A tryptophan on a helix is the most distinctive residue of this site on gamma-aminobutyric acid receptor-associated protein-like 2 (GABARAPL2). The binder is a 118-residue nanobody. All structures and all gains or losses in binding are computed, and none has been checked by experiment.

Target sequence: GRTQVAGGGGPGAREPAHGQARPSVRCVSPTEHRCVESAKIRAKYPDRVPVIVEKVSGSQIVDIDKRKYLVPSDITVAQFMWIIRKRIQLPSEKAIFLFVDKTVPQSSLTMGQLYEKEKDEDGFLYVAYSGENTFGF

Starting nanobody: QLQLVESGGGLVQAGGSLRLSCTASGSTIRMGWFRQGPGKEREFVASIFVYDDSTYYADSVKGRFTISRDNAKNTLYLQMNSLKSEDTAVYYCAAIDLDSPILVFDHWGKGTRVTVSS

Predicted complex (target, then binder):
Amino acid sequence: GRTQVAGGGGPGAREPAHGQARPSVRCVSPTEHRCVESAKIRAKYPDRVPVIVEKVSGSQIVDIDKRKYLVPSDITVAQFMWIIRKRIQLPSEKAIFLFVDKTVPQSSLTMGQLYEKEKDEDGFLYVAYSGENTFGF
Amino acid sequence: QLQLVESGGGLVQAGGSLRLSCTASGSTIRMGWFRQGPGKEREFVASIFVYDDSTYYADSVKGRFTISRDNAKNTLYLQMNSLKSEDTAVYYCAAIDLDSPILVFDHWGKGTRVTVSS
Repeated sequence: GRTQVAGGGGPGAREPAHGQARPSVRCVSPTEHRCVESAKIRAKYPDRVPVIVEKVSGSQIVDIDKRKYLVPSDITVAQFMWIIRKRIQLPSEKAIFLFVDKTVPQSSLTMGQLYEKEKDEDGFLYVAYSGENTFGF
Repeated sequence: QLQLVESGGGLVQAGGSLRLSCTASGSTIRMGWFRQGPGKEREFVASIFVYDDSTYYADSVKGRFTISRDNAKNTLYLQMNSLKSEDTAVYYCAAIDLDSPILVFDHWGKGTRVTVSS
């Protein structure tokens, strides 16, 4: 998942106060806004997947103007990279790299395949982009 | 605003051929052809992705129809061969807009009529 613990800088990262014995791999609370939003999107557009696109922190590449996309499930990762290039008006000589969970996805996967494998618990696929071939590990 | 203008429809004998054209006024991600026959719902015919010219066809037209694009003219084509009476329909050009984050076929031409007579 895309759960990046913001509280890691304090006296130990705090575990969520749950009464459940298992990690939450599903939306168990109806108050999670994105869980409801993604479910509605999937019901209305079954041939599309909801994707959030963000720049890797610290990358010098241009910021994208819109972060939320409804993406055809039948296009490849390579085709989606092309769409992002065009949205940020990246010159053809400049590189762009896409990451999901700090890993470079195989470019021949469809966005539908990627979504099913890597979607977050909130029902969105989080994709990061950078001008560098490293996510900063 | 992206506008799509179809042309090339007409009356043709079964077994004949016809080529449809569609000119786009702006940037697109994916273009395609849909059709609506008498008393039927609109159905997918073929599409092409602008980046790599990847094509997809409905099973009913595979092997008979060829979708293609001229990037310089921003024009989409549908070559229809071996036409059958069941191909009679209004044919619509459709596109996914480059500038929209909602990547659905949301731009449509007014359609061009194809009639296949037996």

Numbering runs sequentially along each chain and follows no antibody scheme. In the starting model, binder Ile29, Phe49, Val50 and Tyr51 gather around that tryptophan, target Trp82. Binder Asp52 and Ser54 hydrogen-bond to target Gln79, and binder Arg30 forms a salt bridge with target Asp74. Binder residues 98 to 104 run from the helix to a target strand, where they pair backbone to backbone with Leu70. Each mutant is made from the running best and compared with it.

## Val104 to Gln

Swapping binder Val104 to Gln is predicted to impair binding, so the start remains the running best. Valine rests against target Tyr45 and Arg48, whereas glutamine only grazes them. Binder Pro101 also loses contact with target Tyr69, and binder Leu103 loses its backbone hydrogen bond to target Leu70. A flexible polar side chain seems to anchor this loop poorly.

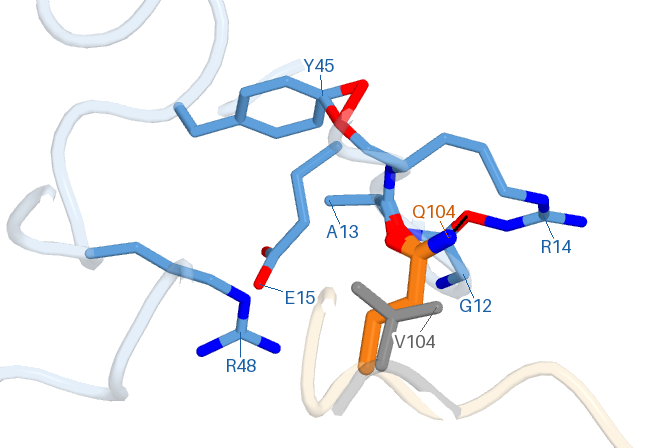
Val104 to Gln, with the old binder laid onto the new pose, the old side chain gray, the new one orange and target residues, including Tyr45 and Arg48, blue. Dashes in these pictures mark polar contacts in a single prediction; the text follows the consensus of the predictions, so the two can differ.

## Val104 to Ile

Binder Val104 to Ile is predicted to improve binding, and this mutant becomes the running best. Isoleucine keeps the contacts with target Tyr45 and Arg48, and its extra carbon may fill the space better while preserving valine's branched shape. The gain comes even though binder Val50 lets go of target Trp82, and binder Tyr51 of target Gln79.

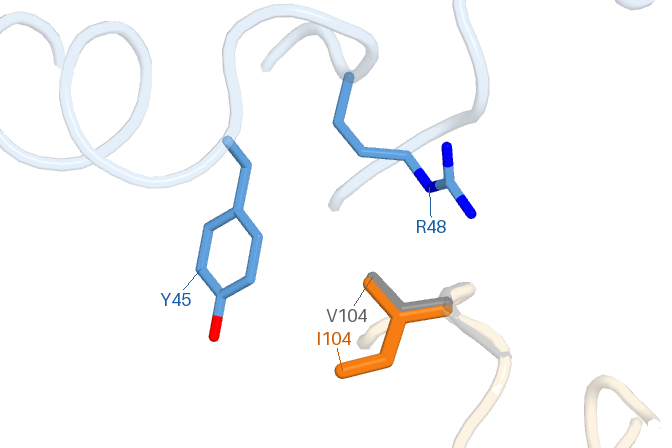
Val104 to Ile beside target Tyr45 and Arg48.

## Tyr56 to Asp and Pro101 to Ile

Together, binder Tyr56 to Asp and Pro101 to Ile are predicted to impair binding greatly, and neither is kept. Tyrosine lies against target Asp74 and hydrogen-bonds to target Gln79, while aspartate puts a second negative charge near Asp74. Isoleucine retains proline's contact with target Lys66 but loses Tyr69, and the loop's backbone pairing with target Leu70 disappears. Repulsion and lost pairing are both plausible causes, and new contacts along the target helix do not compensate.

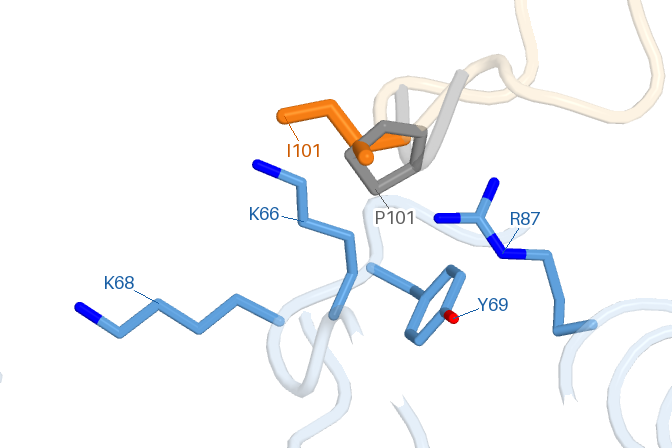
Pro101 to Ile with target Lys66, Lys68, Tyr69 and Arg87.

## Phe105 to Trp

Predicted binding improves with binder Phe105 to Trp, which joins Ile104 in the running best. Either ring only brushes target Arg48. Elsewhere, binder Leu98 gains a backbone hydrogen bond to target Arg87, while binder Tyr56 loses its bond to target Gln79. Direct contact does not explain the gain, though the larger ring may adjust how the loop sits.

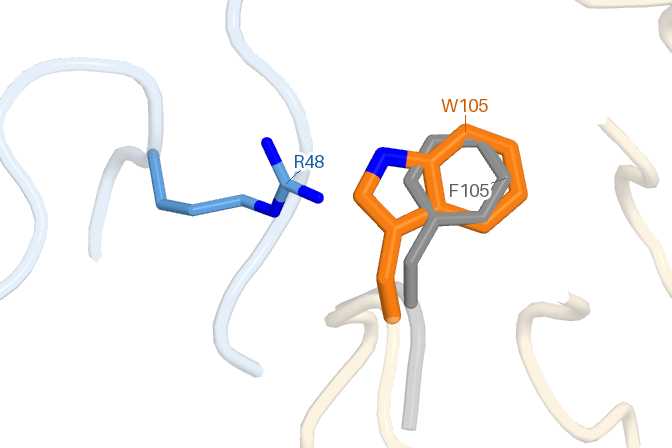
Phe105 to Trp near target Arg48.

## Ile96 to Phe

Changing binder Ile96 to Phe is predicted to impair binding, so isoleucine stays. It scarcely reaches target Arg48 and Pro72, while phenylalanine settles against Pro72. The closer contact does not account for the result. Perhaps the ring fits poorly at the base of the binder loop.

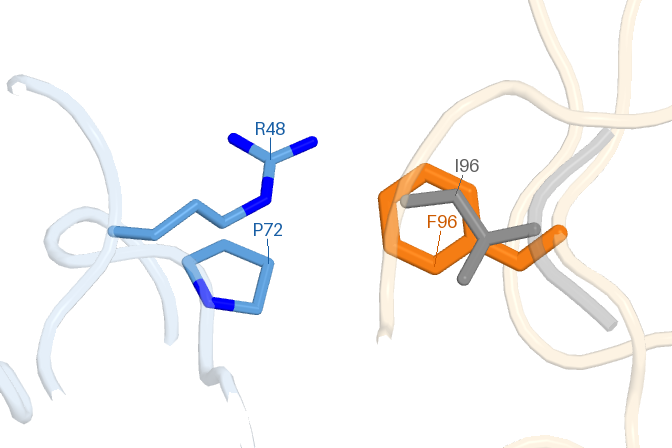
Ile96 to Phe with target Arg48 and Pro72.

## Ile102 to Tyr

Binder Ile102 to Tyr is predicted to impair binding severely and is dropped. Both side chains lie against target Leu70, but their neighbours shift. Binder Leu103 picks up target Tyr69 and Ile83 while losing its backbone bond to Leu70, and binder Pro101 and Ile104 part from target Tyr69 and Tyr45, respectively. The bulky ring appears to push the loop out of alignment with the strand.

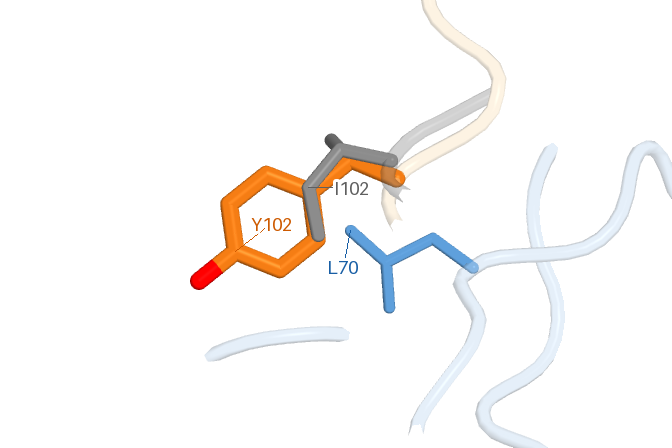
Ile102 to Tyr beside target Leu70.

## Tyr51 to Phe and Ile104 to Pro

The mutant combining binder Tyr51 to Phe and Ile104 to Pro is predicted to impair binding sharply, leaving the running best unchanged. Beforehand, the tyrosine touches target Gln79 and Trp82, and the isoleucine touches target Tyr45 and Arg48. The mutant cannot be placed reliably, so its contacts are unknown. Proline could distort the loop backbone, but this pair alone cannot separate the swaps.

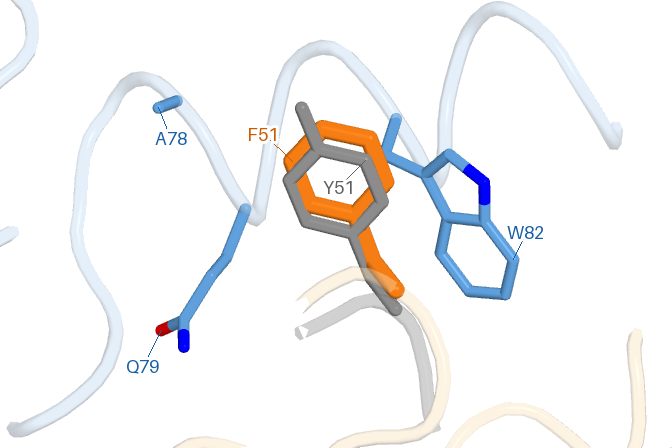
Tyr51 to Phe with target Ala78, Gln79 and Trp82.

## Ile29 to Val and Phe49 to Ile

Binder Ile29 to Val and Phe49 to Ile are jointly predicted to improve binding, and both enter the running best. Each smaller side chain gives up target Trp82. Valine keeps target Ile83, while the new isoleucine leaves Ile83 and keeps target Ile75 and Gln79. Binder Tyr56 gains a hydrogen bond to the backbone of target Asp74. Less bulk may let this face settle more comfortably, although neither swap can be credited alone.

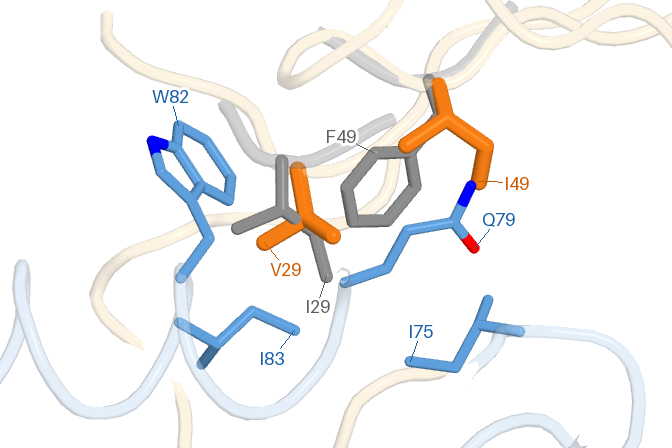
Phe49 to Ile and Ile29 to Val with target Ile75, Gln79, Trp82 and Ile83.

## Arg30 to Pro and Leu103 to Ser

Pairing binder Arg30 to Pro with Leu103 to Ser is predicted to impair binding greatly, so both are discarded. Arginine supplies the salt bridge to target Asp74. Leucine covers target Val71 and Pro72, and its backbone bonds to target Arg48 and Leu70. No dependable model of the mutant complex emerges. Losing the charge, the hydrophobic cover or both could be responsible.

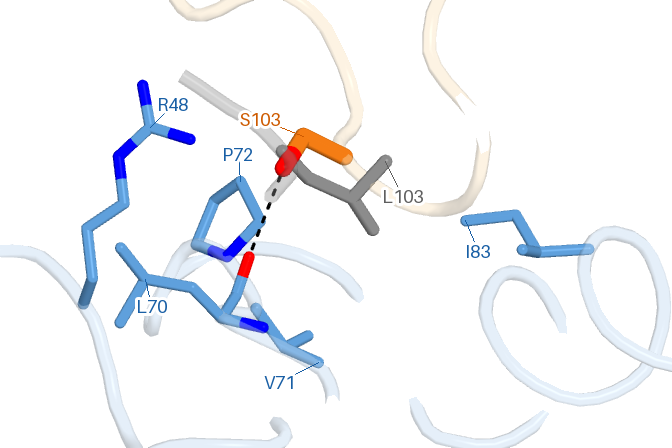
Leu103 to Ser with target Arg48, Leu70, Val71, Pro72 and Ile83.

## Asp99 to Gly

With binder Asp99 to Gly, predicted binding is essentially unchanged, and the running best retains aspartate. Both residues hydrogen-bond to target Arg87 through their backbone. That bond needs no side chain, which probably explains why the carboxylate is dispensable even near an arginine.

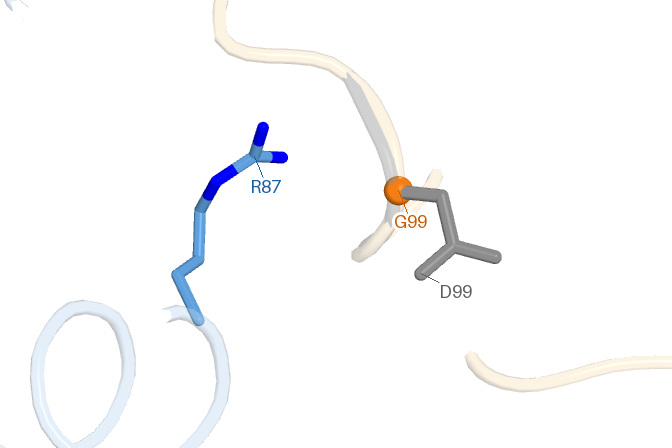
Asp99 to Gly beside target Arg87.

## Ile96 to Asp

Binder Ile96 to Asp is predicted to impair binding heavily and is not carried forward. Isoleucine makes only glancing contact with target Arg48 and Pro72, yet with aspartate the nanobody has no trustworthy placement. Taken with the phenylalanine mutant, this suggests that a medium-sized hydrophobic residue here supports the binder's own loop.

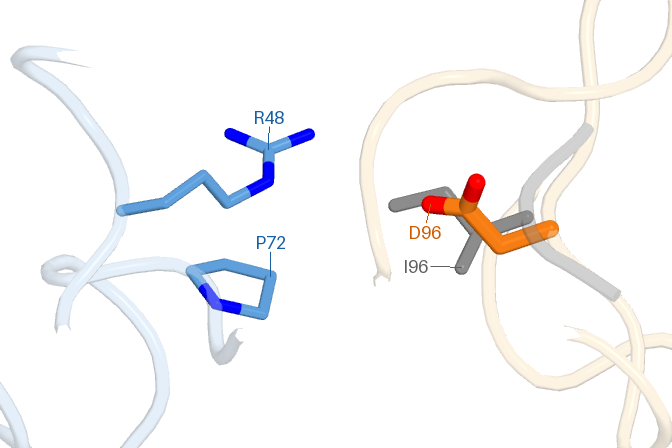
Ile96 to Asp, laid onto the earlier design's pose, with target Arg48 and Pro72.

## Tyr51 to Phe

On its own, binder Tyr51 to Phe leaves predicted binding about the same, and tyrosine stays. Either ring lies against target Gln79 and Trp82, so the hydroxyl seems to add little. This points to binder Ile104 to Pro as the likelier cause of the earlier pair's large loss, although the running best has since changed at positions 29 and 49.

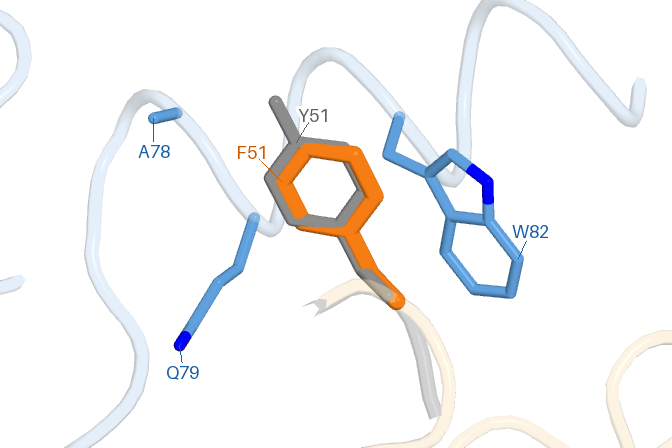
Tyr51 to Phe beside target Ala78, Gln79 and Trp82.

## Ile49 to Leu

The swap of binder Ile49 to Leu is predicted to impair binding and is set aside. Isoleucine reaches target Ile75 and Gln79, but leucine holds only Ile75, and binder Asp52 also stops packing against Gln79. Since the two side chains are isomers, the position of the branch probably governs the fit beside this glutamine.

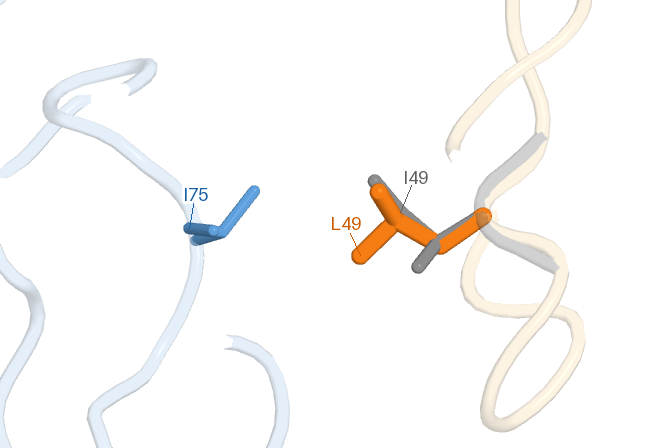
Ile49 to Leu near target Ile75, with the old binder laid onto the new pose.

## Ile104 to Leu

Binder Ile104 to Leu is predicted to impair binding severely, so isoleucine remains. Both touch target Tyr45 and Arg48, and the contacts leave so large a loss unexplained. Valine and isoleucine branch at the beta carbon, which favors an extended backbone. A need for that shape would fit the poorer results with glutamine, leucine and the proline-containing pair.

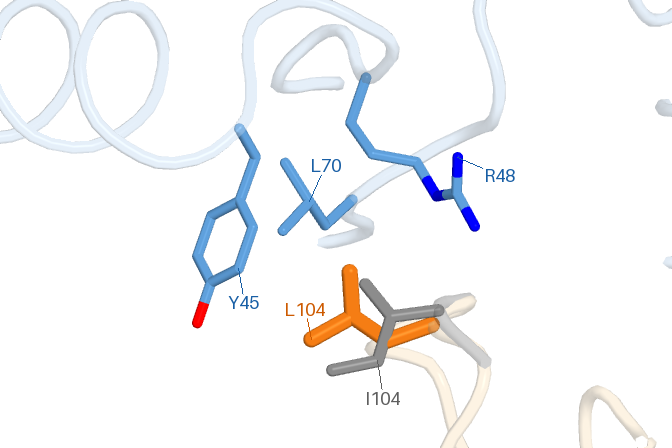
Ile104 to Leu with target Tyr45, Arg48 and Leu70.

## Ile96 to Trp and Leu98 to Glu

Combining binder Ile96 to Trp with Leu98 to Glu is predicted to impair binding greatly, and the running best stands. The isoleucine skims target Arg48 and Pro72, while the leucine leans on target Trp82 and Lys86 and bonds through its backbone to Arg87. The mutant's position on the target is uncertain. Tryptophan may crowd the loop base, and glutamate may suit the aromatic surface poorly despite the nearby lysine, but their effects cannot be separated.

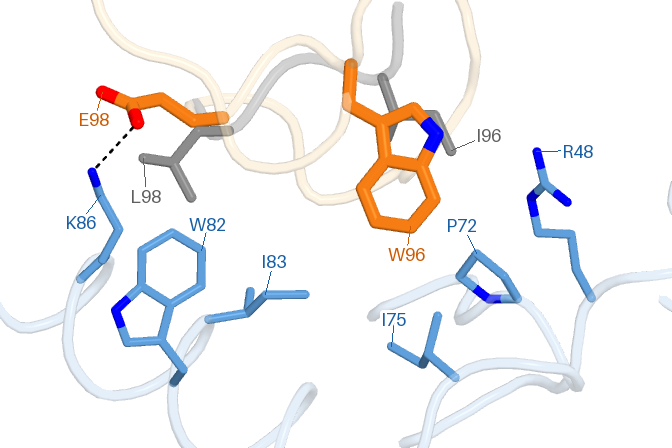
Leu98 to Glu and Ile96 to Trp with target residues including Arg48, Pro72, Trp82 and Lys86.

## Tyr51 to Gln and Pro101 to Met

Binder Tyr51 to Gln with Pro101 to Met is predicted to impair binding sharply, and neither is retained. Glutamine keeps target Trp82 but loses Gln79, and binder Ser54 loses its hydrogen bond to that same residue. Methionine preserves proline's contacts with target Lys66, Tyr69 and Leu70. The visible losses centre on target Gln79, though giving up proline's rigidity could also matter.

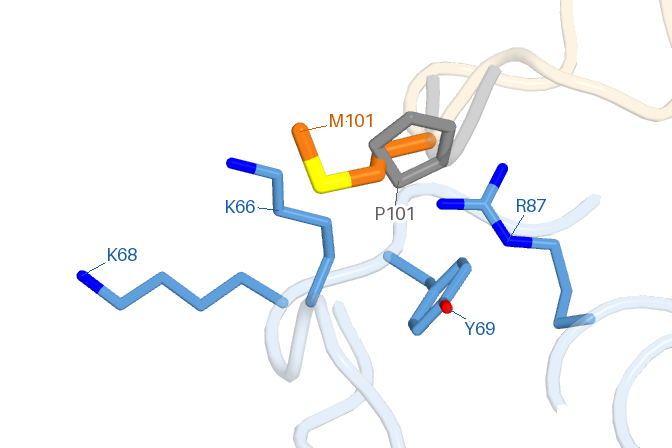
Pro101 to Met with target Lys66, Lys68, Tyr69 and Arg87.

## Asp52 to Leu and Tyr56 to Ala

Swapping binder Asp52 to Leu and Tyr56 to Ala is predicted to impair binding heavily, so the originals stay. Aspartate touches and hydrogen-bonds to target Gln79, and tyrosine bonds to the backbone of target Asp74. The mutant yields no reliable complex. Neither new side chain can form hydrogen bonds, a plausible reason for the loss, though each swap's share is unknown.

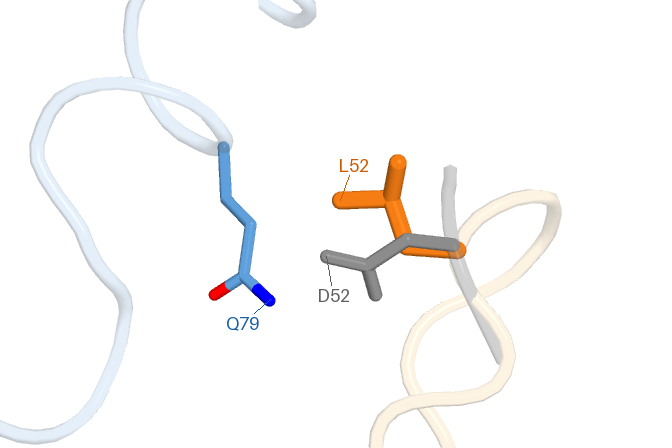
Asp52 to Leu, laid onto the earlier design's pose, beside target Gln79.

## The overall best and what the target wants

The best design carries Ile29 to Val, Phe49 to Ile, Val104 to Ile and Phe105 to Trp. It is predicted to bind far better than the start, and its interface is modelled with confidence.

Final nanobody: QLQLVESGGGLVQAGGSLRLSCTASGSTVRMGWFRQGPGKEREFVASIIVYDDSTYYADSVKGRFTISRDNAKNTLYLQMNSLKSEDTAVYYCAAIDLDSPILIWDHWGKGTRVTVSS

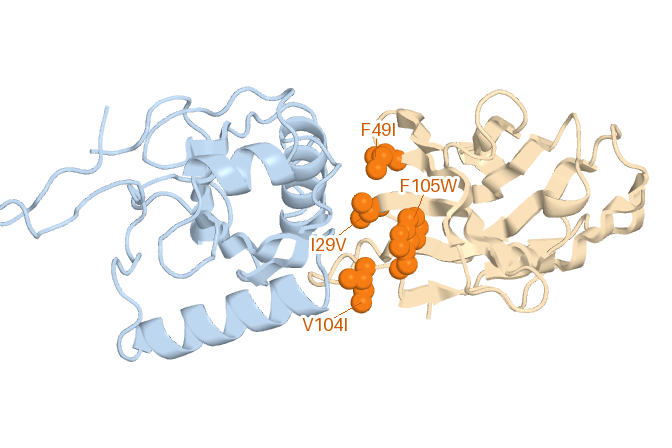
The whole final complex, with the target pale blue, the binder pale orange and side chains that differ from the start as orange spheres.

Along the target strand, the predictions favor a loop whose backbone pairs with target Leu70, here through binder Pro101 and Leu103, with Ile102 between them. Every mutant seen to lose part of that pairing fares worse. Binder position 104 does best with a beta-branched hydrophobic residue, especially isoleucine, against target Tyr45 and Arg48. Binder Ile96 and Trp105 are preferred despite little direct contact, while position 99 appears to contribute mainly its backbone.

Around the target helix, the predictions favor the compact binder pair Val29 and Ile49, an aromatic ring at 51, and hydrophobic cover for target Trp82 from binder Val50 and Leu98. They also support keeping binder Asp52 and Ser54 as polar partners for target Gln79, and binder Arg30 and Tyr56 for target Asp74, although the case for these and for Val50 and Leu98 rests on modelled contacts or paired swaps.

The changes to avoid in the binder, by these predictions, are an aromatic ring or an acid at 96, tyrosine at 102, leucine at 49, and leucine, glutamine or probably proline at 104. A negative charge facing target Asp74 is also suspect. At this site, even side chains of equal size and hydrophobicity differ in predicted binding, so the shape of each one deserves attention.